# A nanobody interface on an Apea-like HEPN domain protein

## The starting design

The starting design is a 124-residue nanobody directed at an Apea-like HEPN domain-containing protein from Saccharophagus degradans. All structures and changes in binding described here are computational predictions, and none has been confirmed by measurement. Residues are numbered sequentially along each chain, without an antibody numbering scheme.

Target sequence: MKIYLSCYKCNHQKKYPSTLVDNGIYELACENGHKISICLQQTKFEQLYEISLNAIIDGYFREAVASMNAAIERFYEFYIEFVMTENKRGDTFDDVWKRVSSQSERQLGAYIFLYTLKNNRIPPLLSNNKVSFRNSVVHEGEFPTADKTTDFCKSATDVIVPVLKEMKGEWDIFRAVRIRDMTEKYGAPSLNEDVQLESPISCLEAIENGATFEQTLKMLASMRNA

Starting design: QVQLQESGGGLVQAGGSLRLSCAASEHTDSIATVGWFRQAPGKEREFVAAINTKGGSTYYADSVKGRFTISRDNAKRTQYLQMSSLKPEDTAVYYCAASFLSDPYLLPGTAFYWGQGTQVTVSS

The predicted pose of the binder on its target:
């Protein structure tokens, strides 16, 4: 997936294509000679969600399912860190996470119990049918149809968005976890004191603000053709 | 479906002022950014101004900075474009627009809903 960066010293007048990097830090030299470091204000689960929707538009349905499944798992990780940070256990998160992170079912179990403890209800989850579908695509090489892919990604959206909206109701904690992920996990840029925080297009934000899944795909497709 | 309705266009003398309004239907409670574009005869539609509906952060095209001010009355679900020091070059059809995304810098690329347009004519 290509992303587009802009220079704040040029008032964002021009877009510069780039490719996602794991550390989330980008070096930009603009046409006017500005050299800046850019840190994306997007979590990994948001980026994987974008990759999945771009894959749907491009007709890569197996890749869309795989990226969406990765988005859900990174969302569980982010939520677990959020709850631990809210309970003043954020400093132990990395050590605890190492004990569960090697197995997807351990990650899901931790998510369910922490959500239930916090909210006194079971979180939204993928149905057994959706889990079976995901496993057949990812592990058995099934070629999913567009309709089944869209249906799976809508179900994943229904897992993420209600909970994400609840988390953003605790904005200071949400922001603290996102900042910690950007600075502690990936480090600050070492060469440049001019760090731009970039807020790229977020399909999850569009859905949080009331877009349908279909309206969000149309918006994303329209942006790619601009 | 979201509907946007512009008003306040008209004829004004150069150097004058004009205030555009854009009202949104009740179905726009989820809209996160609103703003204005304009299209002069024979030219491409261009971005003018945007405002976030919750925090009130703004973004302006360089051609209108210092002369135009965007504002919003959330209780009325209405946005306003106050235009001052108008020039004949500001003559265009002005369109209200809205996006699901909250960053006003993203309105130029993400505007999803559009109004019908209102004519602004600046005479010399």
């Amino acid at each position: 997936m290509k992303i587009y960066l802009s220079c704040y010293k040029c008032n964002h007048q021009k877009k510069y294509p780039s490719t996602l990097v794991d550390n989330g830090i980008y070096e930009l030299a603009c046409e006017n000679g500005h050299k800046i470091s850019i840190c994306l204000q997007q979590t990994k689960f948001e980026q994987l969600y974008e990759i999945s929707l771009n894959a749907i538009i491009d007709g890569y349905f197996r890749e869309a399912v795989a990226s969406m499944n990765a988005a859900i798992e990174r969302f569980y990780e982010f939520y677990i860190e959020f709850v631990m940070t809210e309970n003043k256990r954020g400093d132990t998160f990395d050590d605890v996470w190492k004990r569960v992170s090697s197995q997807s079912e351990r990650q899901l179990g931790a998510y369910i119990f922490l959500y239930t403890l916090k909210n006194n209800r079971i979180p939204p989850l993928l149905s057994n049918n959706k889990v079976s579908f995901r496993n057949s695509v990812v592990h058995e090489g099934e070629f999913p149809t567009a309709d089944k892919t869209t249906d799976f990604c809508k179900s994943a959206t229904d897992v993420i968005v209600p909970v994400l909206k609840e988390m953003k109701g605790e904005w200071d904690i949400f922001r603290a976890v996102r900042i910690r992920d950007m600075t502690e996990k990936y480090g600050a840029p070492s060469l440049n004191e001019d760090v731009q925080l970039e807020s790229p297009i977020s399909c999850l934000e569009a859905i949080e603000n009331g877009a349908t899944f279909e309206q969000t795909l149309k918006m994303l497709a329209s942006m790619r053709n601009a | 479906q979201v509907q946007l309705q512009e008003s306040g266009g008209g004829l004004v003398q150069a150097g004058g002022s004009l205030r555009l309004s854009c009202a949104a239907s009740e179905h726009t409670d989820s809209i996160a950014t609103v703003g204005w574009f304009r299209q002069a005869p024979g030219k491409e539609r261009e971005f003018v101004a945007a405002i976030n509906t919750k925090g009130g952060s703004t973004y302006y095209a360089d051609s209108v900075k210092g002369r135009f001010t965007i504002s919003r009355d959330n209780a009325k679900r209405t946005q306003y474009l106050q235009m001052s020091s108008l020039k004949p070059e500001d003559t265009a059809v002005y369109y209200c627009a809205a996006s699901f995304l909250s960053d006003p810098y993203l309105l130029p690329g993400t505007a999803f809903y559009w109004g019908q347009g209102t004519q602004v004519t600046v005479s010399s």

The nanobody sits mainly on its CDR3 loop, which lies across the target's C-terminal region. Binder Phe100 rests on target Ala206, Gly210, Ala211 and Gln215, and its backbone hydrogen-bonds to Asn209. Binder Leu101 lies against Ile201, Glu205, Ala206 and Met219, while binder Ser102 hydrogen-bonds to Glu205.

Further along the loop, Leu106 and Thr110 touch target Ile201, and Thr110 also reaches Met223. Binder Phe112 meets Gln215 and Lys218, and binder Tyr113 hydrogen-bonds to Gln215. Near the target's N-terminus, binder Tyr105 leans on His12 and framework Asp62 hydrogen-bonds to Gln13.

## CDR2 and the middle of CDR3

The first variant changes the binder's glycine 55 to serine, proline 104 to valine and leucine 106 to phenylalanine. With these changes, binding is predicted to improve. Position 55, in CDR2, has no lasting contact before or after. In CDR3, Val104 reaches target Ile201, which the proline did not, and Phe106 lies on target His12 where the leucine lay on Ile201.

The pose shifts too. Binder Leu107 gains contact with Lys15, Phe100 with Asn209 and Asp62 with Gln13, while Leu101 leaves Ile201 and Tyr105 leaves His12. Removing the proline may let the loop settle differently, and an aromatic ring suits a histidine neighbour, but no single change can be credited. All three carry forward in the best design so far.

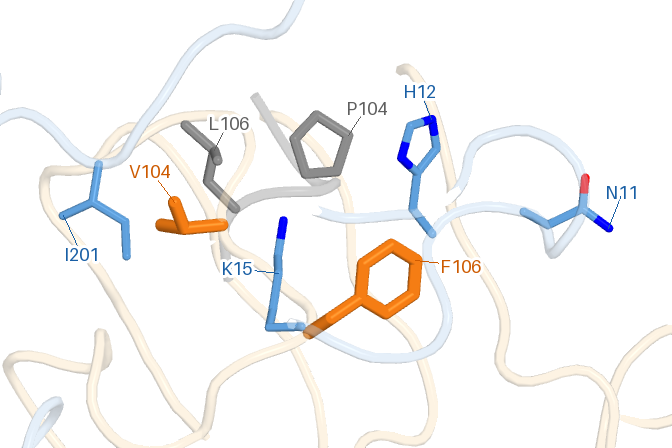
Leucine 106 to phenylalanine and proline 104 to valine near target Asn11, His12, Lys15 and Ile201, with the old binder laid onto the new pose; in close-ups, old side chains are gray, new ones orange and target residues blue. The close-ups each come from a single predicted structure, whose polar contacts are dashed; only those that persist from model to model count as bonds in the text.

## CDR3 along the Glu205 helix

The next variant changes phenylalanine 100 to leucine, serine 102 to alanine and valine 104 to alanine. Our model suggests that this greatly hinders recognition of the target. It cannot place the variant reliably, so only the old contacts offer an explanation. Leucine lacks the flat ring that covers target Ala206, Asn209, Gly210 and Ala211. Alanine at 102 has no hydroxyl for Glu205, and at 104 it has less reach toward Ile201. Any of these losses could matter, and the changes are dropped.

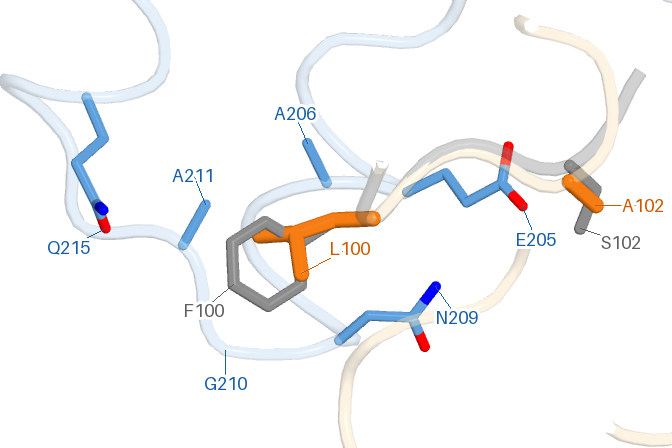
Phenylalanine 100 to leucine and serine 102 to alanine, laid onto the earlier pose beside target Glu205, Ala206, Asn209, Gly210, Ala211 and Gln215.

Following the changes of leucine 101 to asparagine and serine 102 to histidine, the target is expected to be bound far worse than by the best design so far. No dependable pose emerges. Asparagine brings a polar amide to the largely nonpolar spot that Leu101 fills between target Glu205, Ala206 and Met219. Histidine can form hydrogen bonds, but probably not with serine's close geometry against Glu205. Neither change is kept.

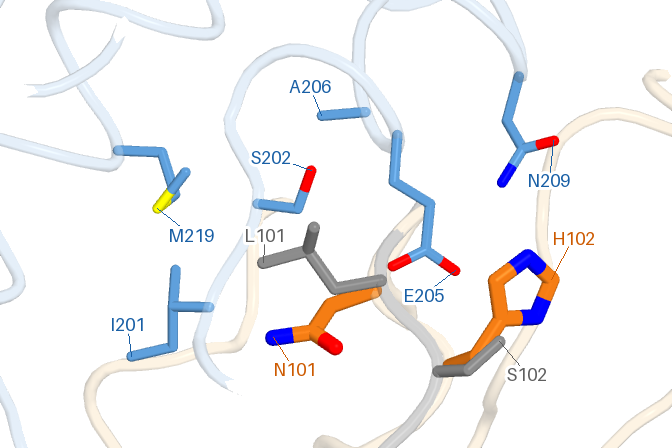
Leucine 101 to asparagine and serine 102 to histidine, laid onto the earlier pose with target Ile201, Ser202, Glu205, Ala206, Asn209 and Met219.

The serine 102 to tyrosine mutant should, by prediction, bind much less avidly than the best design so far. Its position on the target becomes uncertain, and here one change is responsible. Serine engages target Glu205 through both backbone and side chain. Tyrosine keeps a hydroxyl but carries it beyond a bulky ring, so the site seems to need a donor close to the backbone. Serine stays.

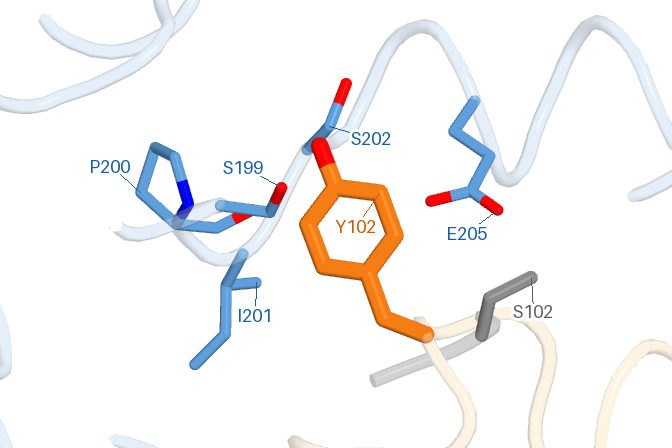
Serine 102 to tyrosine, laid onto the earlier pose near target Ser199, Pro200, Ile201, Ser202 and Glu205.

After changing alanine 32 to asparagine and leucine 101 to methionine, the modelled complex is far less stable. Ala32, in CDR1, only grazes target Asn209, and a larger residue might crowd that edge. Methionine keeps position 101 hydrophobic, but its flexible, unbranched chain may fit Ala206 and Met219 less snugly. With no trustworthy pose and two changes at once, the cause remains open. Both are discarded.

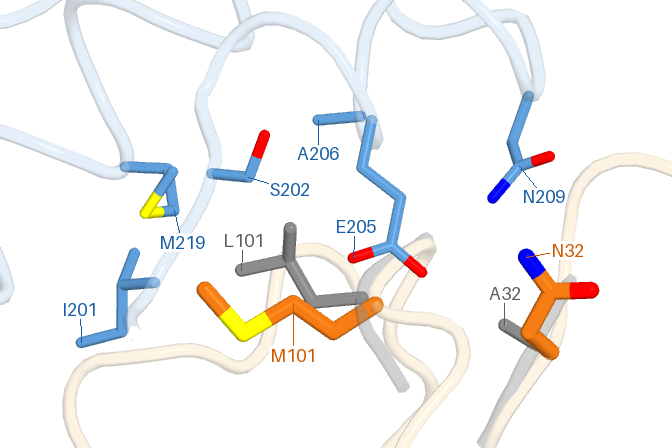
Leucine 101 to methionine and alanine 32 to asparagine, laid onto the earlier pose with target Ile201, Ser202, Glu205, Ala206, Asn209 and Met219.

## The nonpolar surface around Ala206 and Met219

When glycine 109 changes to phenylalanine and phenylalanine 112 to glutamine, predicted binding suffers badly. The variant finds no clear placement. In the best design so far, Gly109 just brushes target Met219, Ser222 and Met223, while Phe112 sits on Ala206, Ala211, Gln215 and Met219. Glutamine would cover that mostly nonpolar patch poorly, which could explain the result whatever the ring at 109 does. The pair is not retained.

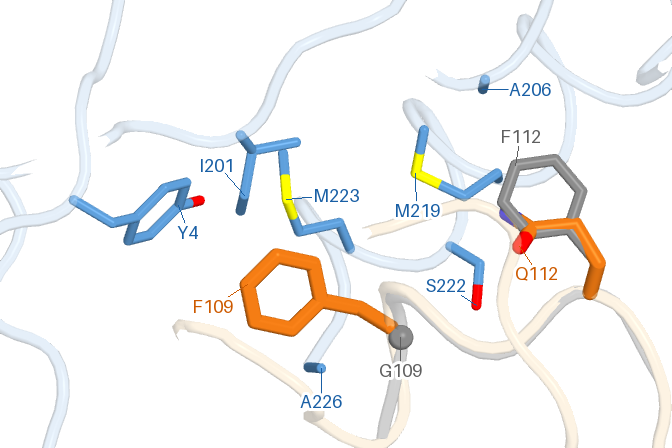
Glycine 109 to phenylalanine and phenylalanine 112 to glutamine, laid onto the earlier pose with target Tyr4, Ile201, Ala206, Met219, Ser222, Met223 and Ala226.

Changing phenylalanine 100 to glutamine and phenylalanine 106 to glutamate strongly hinders recognition in our model. The model settles on no pose. The binder gives up one ring over target Ala206, Gly210 and Ala211 and another against His12. Their polar replacements cost more to remove from water and offer less surface to bury, which plausibly accounts for the loss. Both phenylalanines remain.

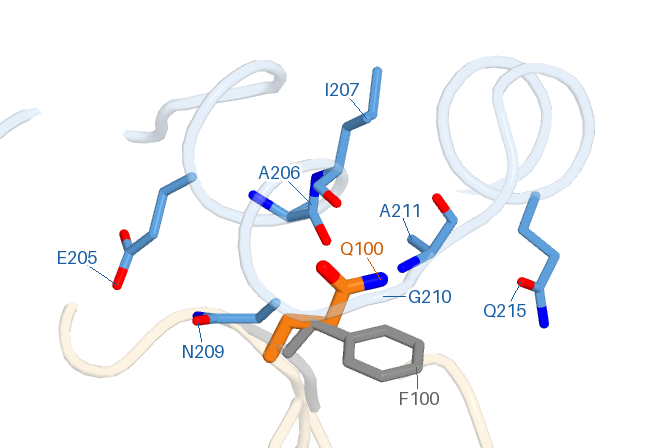
Phenylalanine 100 to glutamine, laid onto the earlier pose among target Glu205, Ala206, Ile207, Asn209, Gly210, Ala211 and Gln215.

With phenylalanine 112 changed to leucine, the target is predicted to be held far more weakly than by the best design so far. Even this conservative change leaves the docking unresolved. Hydrophobicity alone seems insufficient: the ring's breadth may be needed to span target Ala206, Ala211, Gln215 and Met219. This also suggests that losing Phe112 could have been enough to undo the earlier glutamine variant. Phe112 stays.

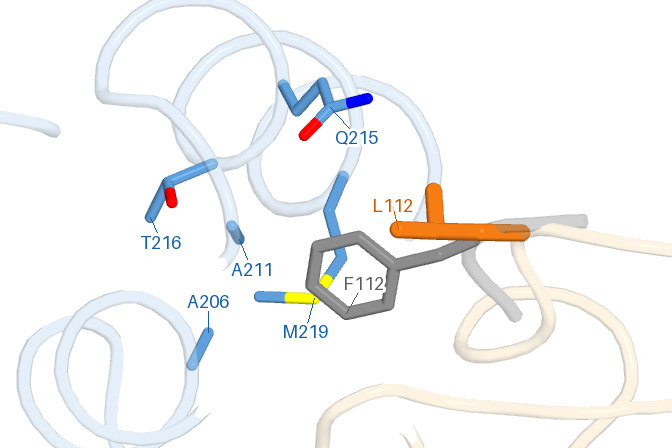
Phenylalanine 112 to leucine beside target Ala206, Ala211, Gln215, Thr216 and Met219.

The threonine 110 to glutamate mutant is expected to bind far less avidly than the best design so far. It has no convincing pose. Thr110 nestles against target Ile201 and Met223, both hydrophobic, and a longer side chain would probably push an unpaired charge between them. Threonine is retained.

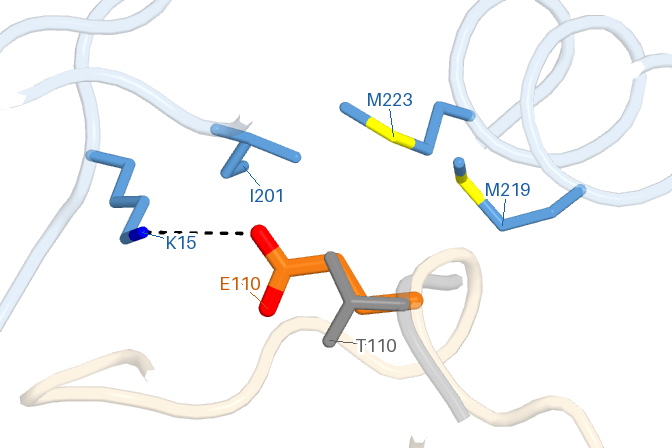
Threonine 110 to glutamate with target Lys15, Ile201, Met219 and Met223.

## Around Asn209 and the flanking contacts

Following the changes of phenylalanine 100 to tyrosine, serine 102 to leucine and leucine 107 to methionine, the computed complex is much less stable. Its geometry is uncertain. Leucine at 102 cannot hydrogen-bond to target Glu205 through its side chain, which fits the other results at that position. Tyrosine adds a hydroxyl to the ring lying by Asn209 and Ala211, and methionine reshapes the contact of Leu107 with Lys15 and Met223. These two cannot be judged separately, and all three are dropped.

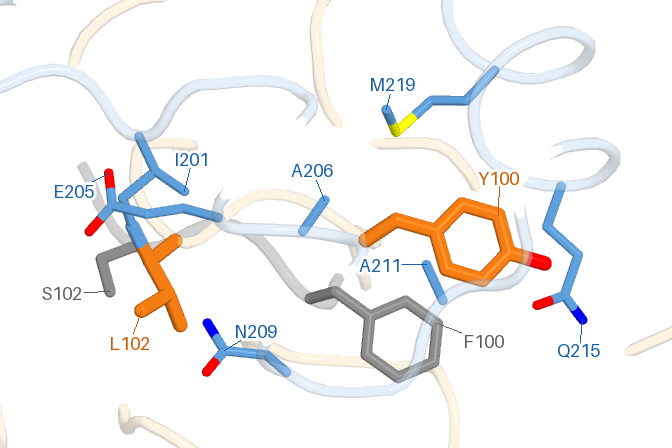
Phenylalanine 100 to tyrosine and serine 102 to leucine with target Ile201, Glu205, Ala206, Asn209, Ala211, Gln215 and Met219.

For serine 30 to alanine, leucine 101 to alanine and tyrosine 113 to leucine together, predicted binding falls sharply. No reliable complex is found. The changes remove the hydroxyl by which Ser30, in CDR1, hydrogen-bonds to the backbone of target Asn209, and the one by which Tyr113 reaches Gln215. Alanine at 101 probably also leaves a gap over Ala206 and Met219. The losses may add up, and none of the changes is kept.

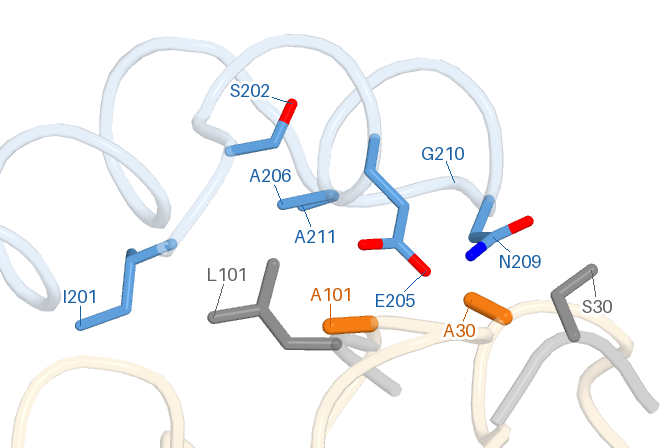
Leucine 101 to alanine and serine 30 to alanine, laid onto the earlier pose with target Ile201, Ser202, Glu205, Ala206, Asn209, Gly210 and Ala211.

## The target's C-terminal tail and the Lys15 edge

Our model suggests that glycine 109 to threonine has little effect on recognition. Threonine turns the glycine's glancing contact into packing against target Ser222 and Met223. Binder Tyr105 regains His12, but Phe106 loses it, Val104 leaves Ile201 and Asp62 no longer packs against Gln13. There is evidently room for a side chain at 109, though gains and losses seem to cancel. The change is not carried forward.

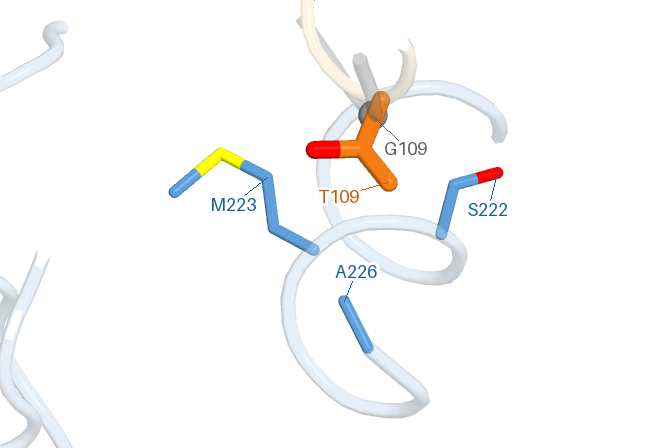
Glycine 109 to threonine beside target Ser222, Met223 and Ala226.

Following the changes of threonine 33 to alanine and glycine 109 to arginine, the target is predicted to be bound better than by the best design so far. Position 33, in CDR1, makes no sustained contact in either form. Arg109 lies along target Met223 and Ala226 and hydrogen-bonds to the backbone of Ala226, a reach that threonine lacks.

Elsewhere, binder Asp103 forms a salt bridge with Lys15, Tyr105 returns to His12, and Phe106 moves from His12 to Tyr4. Val104 and Asp62 lose their packing on Ile201 and Gln13, respectively. The arginine is the more visible explanation, but an indirect effect of Ala33 cannot be excluded. Both carry forward.

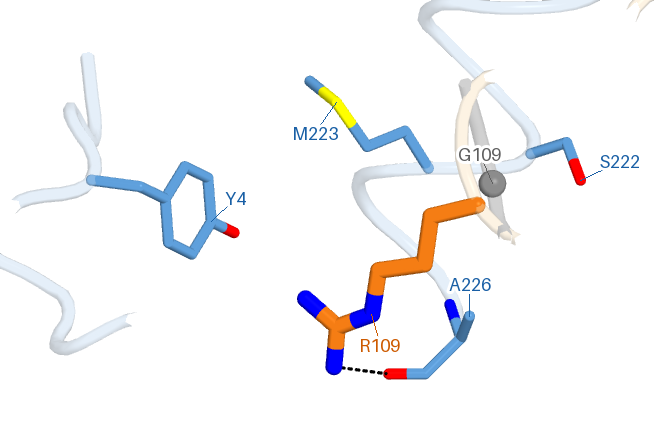
Glycine 109 to arginine with target Tyr4, Ser222, Met223 and Ala226.

The aspartate 103 to asparagine mutant is predicted to bind far more avidly than the best design so far. It gives up the salt bridge with target Lys15, and instead hydrogen-bonds to the backbone of Ser199 and rests on Ile201. An amide can donate a hydrogen bond where a carboxylate cannot, and a neutral group is probably easier to bury beside isoleucine.

The effect spreads to CDR2, where Tyr59 now lies against target Asn11 and hydrogen-bonds to the backbone of Asn11 and His12. Binder Phe106 loses contact with Met223, and Thr110 with Met219. This variant becomes the best design so far.

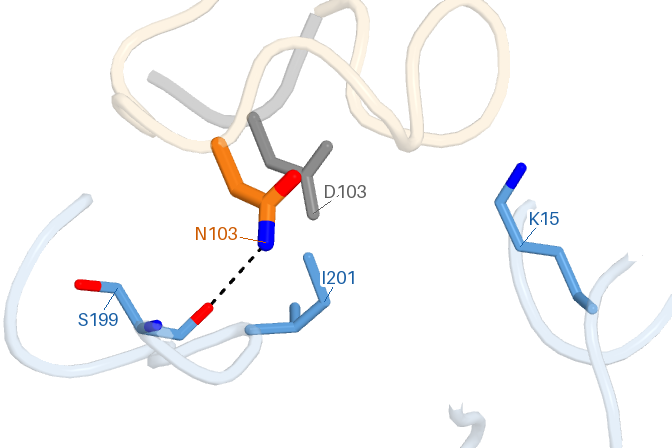
Aspartate 103 to asparagine with target Lys15, Ser199 and Ile201.

After changing leucine 101 to glycine, tyrosine 105 to leucine and arginine 109 to serine, the complex is predicted to be far less stable. The variant cannot be placed with confidence. Glycine removes the side chain lying on target Glu205, Ala206 and Met219 and may loosen the loop. Leucine takes away the ring on His12, and serine is probably too short to follow arginine along Met223 to Ala226. Their shares cannot be separated, and all are discarded.

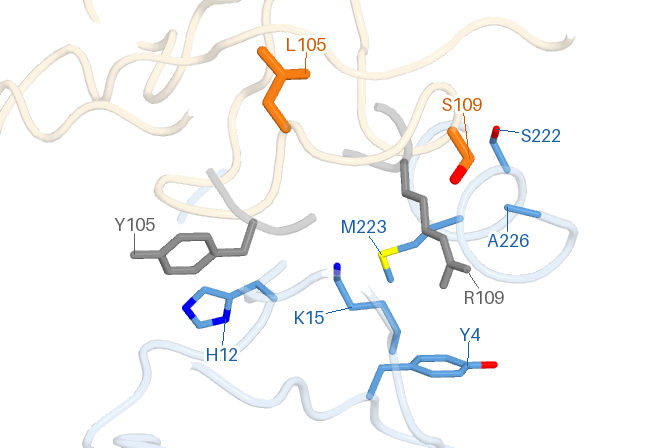
Arginine 109 to serine and tyrosine 105 to leucine, laid onto the earlier pose with target Tyr4, His12, Lys15, Ser222, Met223 and Ala226.

## The resulting design

The best design overall is the Asn103 variant, which also carries Ala33, Ser55, Val104, Phe106 and Arg109. It is predicted to bind far better than the starting design, although confidence in its interface is only moderate.

Final design: QVQLQESGGGLVQAGGSLRLSCAASEHTDSIAAVGWFRQAPGKEREFVAAINTKSGSTYYADSVKGRFTISRDNAKRTQYLQMSSLKPEDTAVYYCAASFLSNVYFLPRTAFYWGQGTQVTVSS

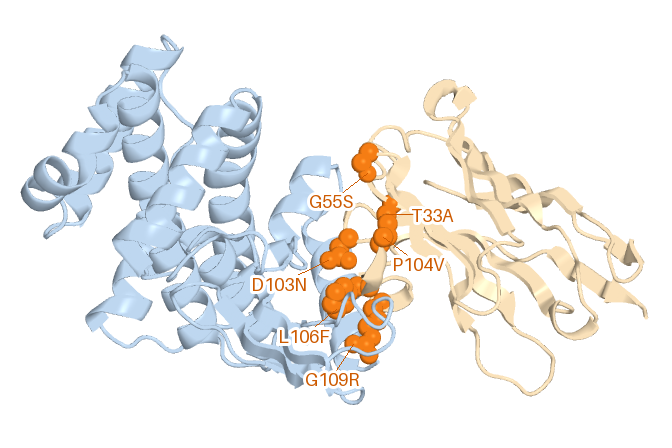
The whole final complex, with the target pale blue, the binder pale orange and side chains that differ from the start as orange spheres.

## What this target wants

The predictions favor a CDR3 that covers the nonpolar surface around target Ala206, Ala211 and Met219, using Phe100, Leu101 and Phe112. Beside it, they favor a small hydrogen-bond donor at binder position 102 for Glu205 and a compact, uncharged residue at 110 against Ile201. Single changes support Ser102, Thr110 and Phe112 directly, whereas Phe100 and Leu101 were only replaced in combinations.

At the edges, the clearest predicted gain comes from a neutral amide at 103 facing the target's Ser199 backbone and Ile201, even at the cost of a salt bridge. With less certainty, the predictions favor arginine at 109 reaching Ala226, and aromatic rings at 105 and 106 against His12, Tyr4, Lys15 and Ile201. Binder Tyr59, Tyr60 and Asp62 add hydrogen bonds along target Asn11 to Gln13, and Tyr113 holds Gln215.

The predictions argue against bulk at binder position 102, a negative charge at 110, and smaller or polar replacements for the hydrophobic side chains at 100, 101 and 112.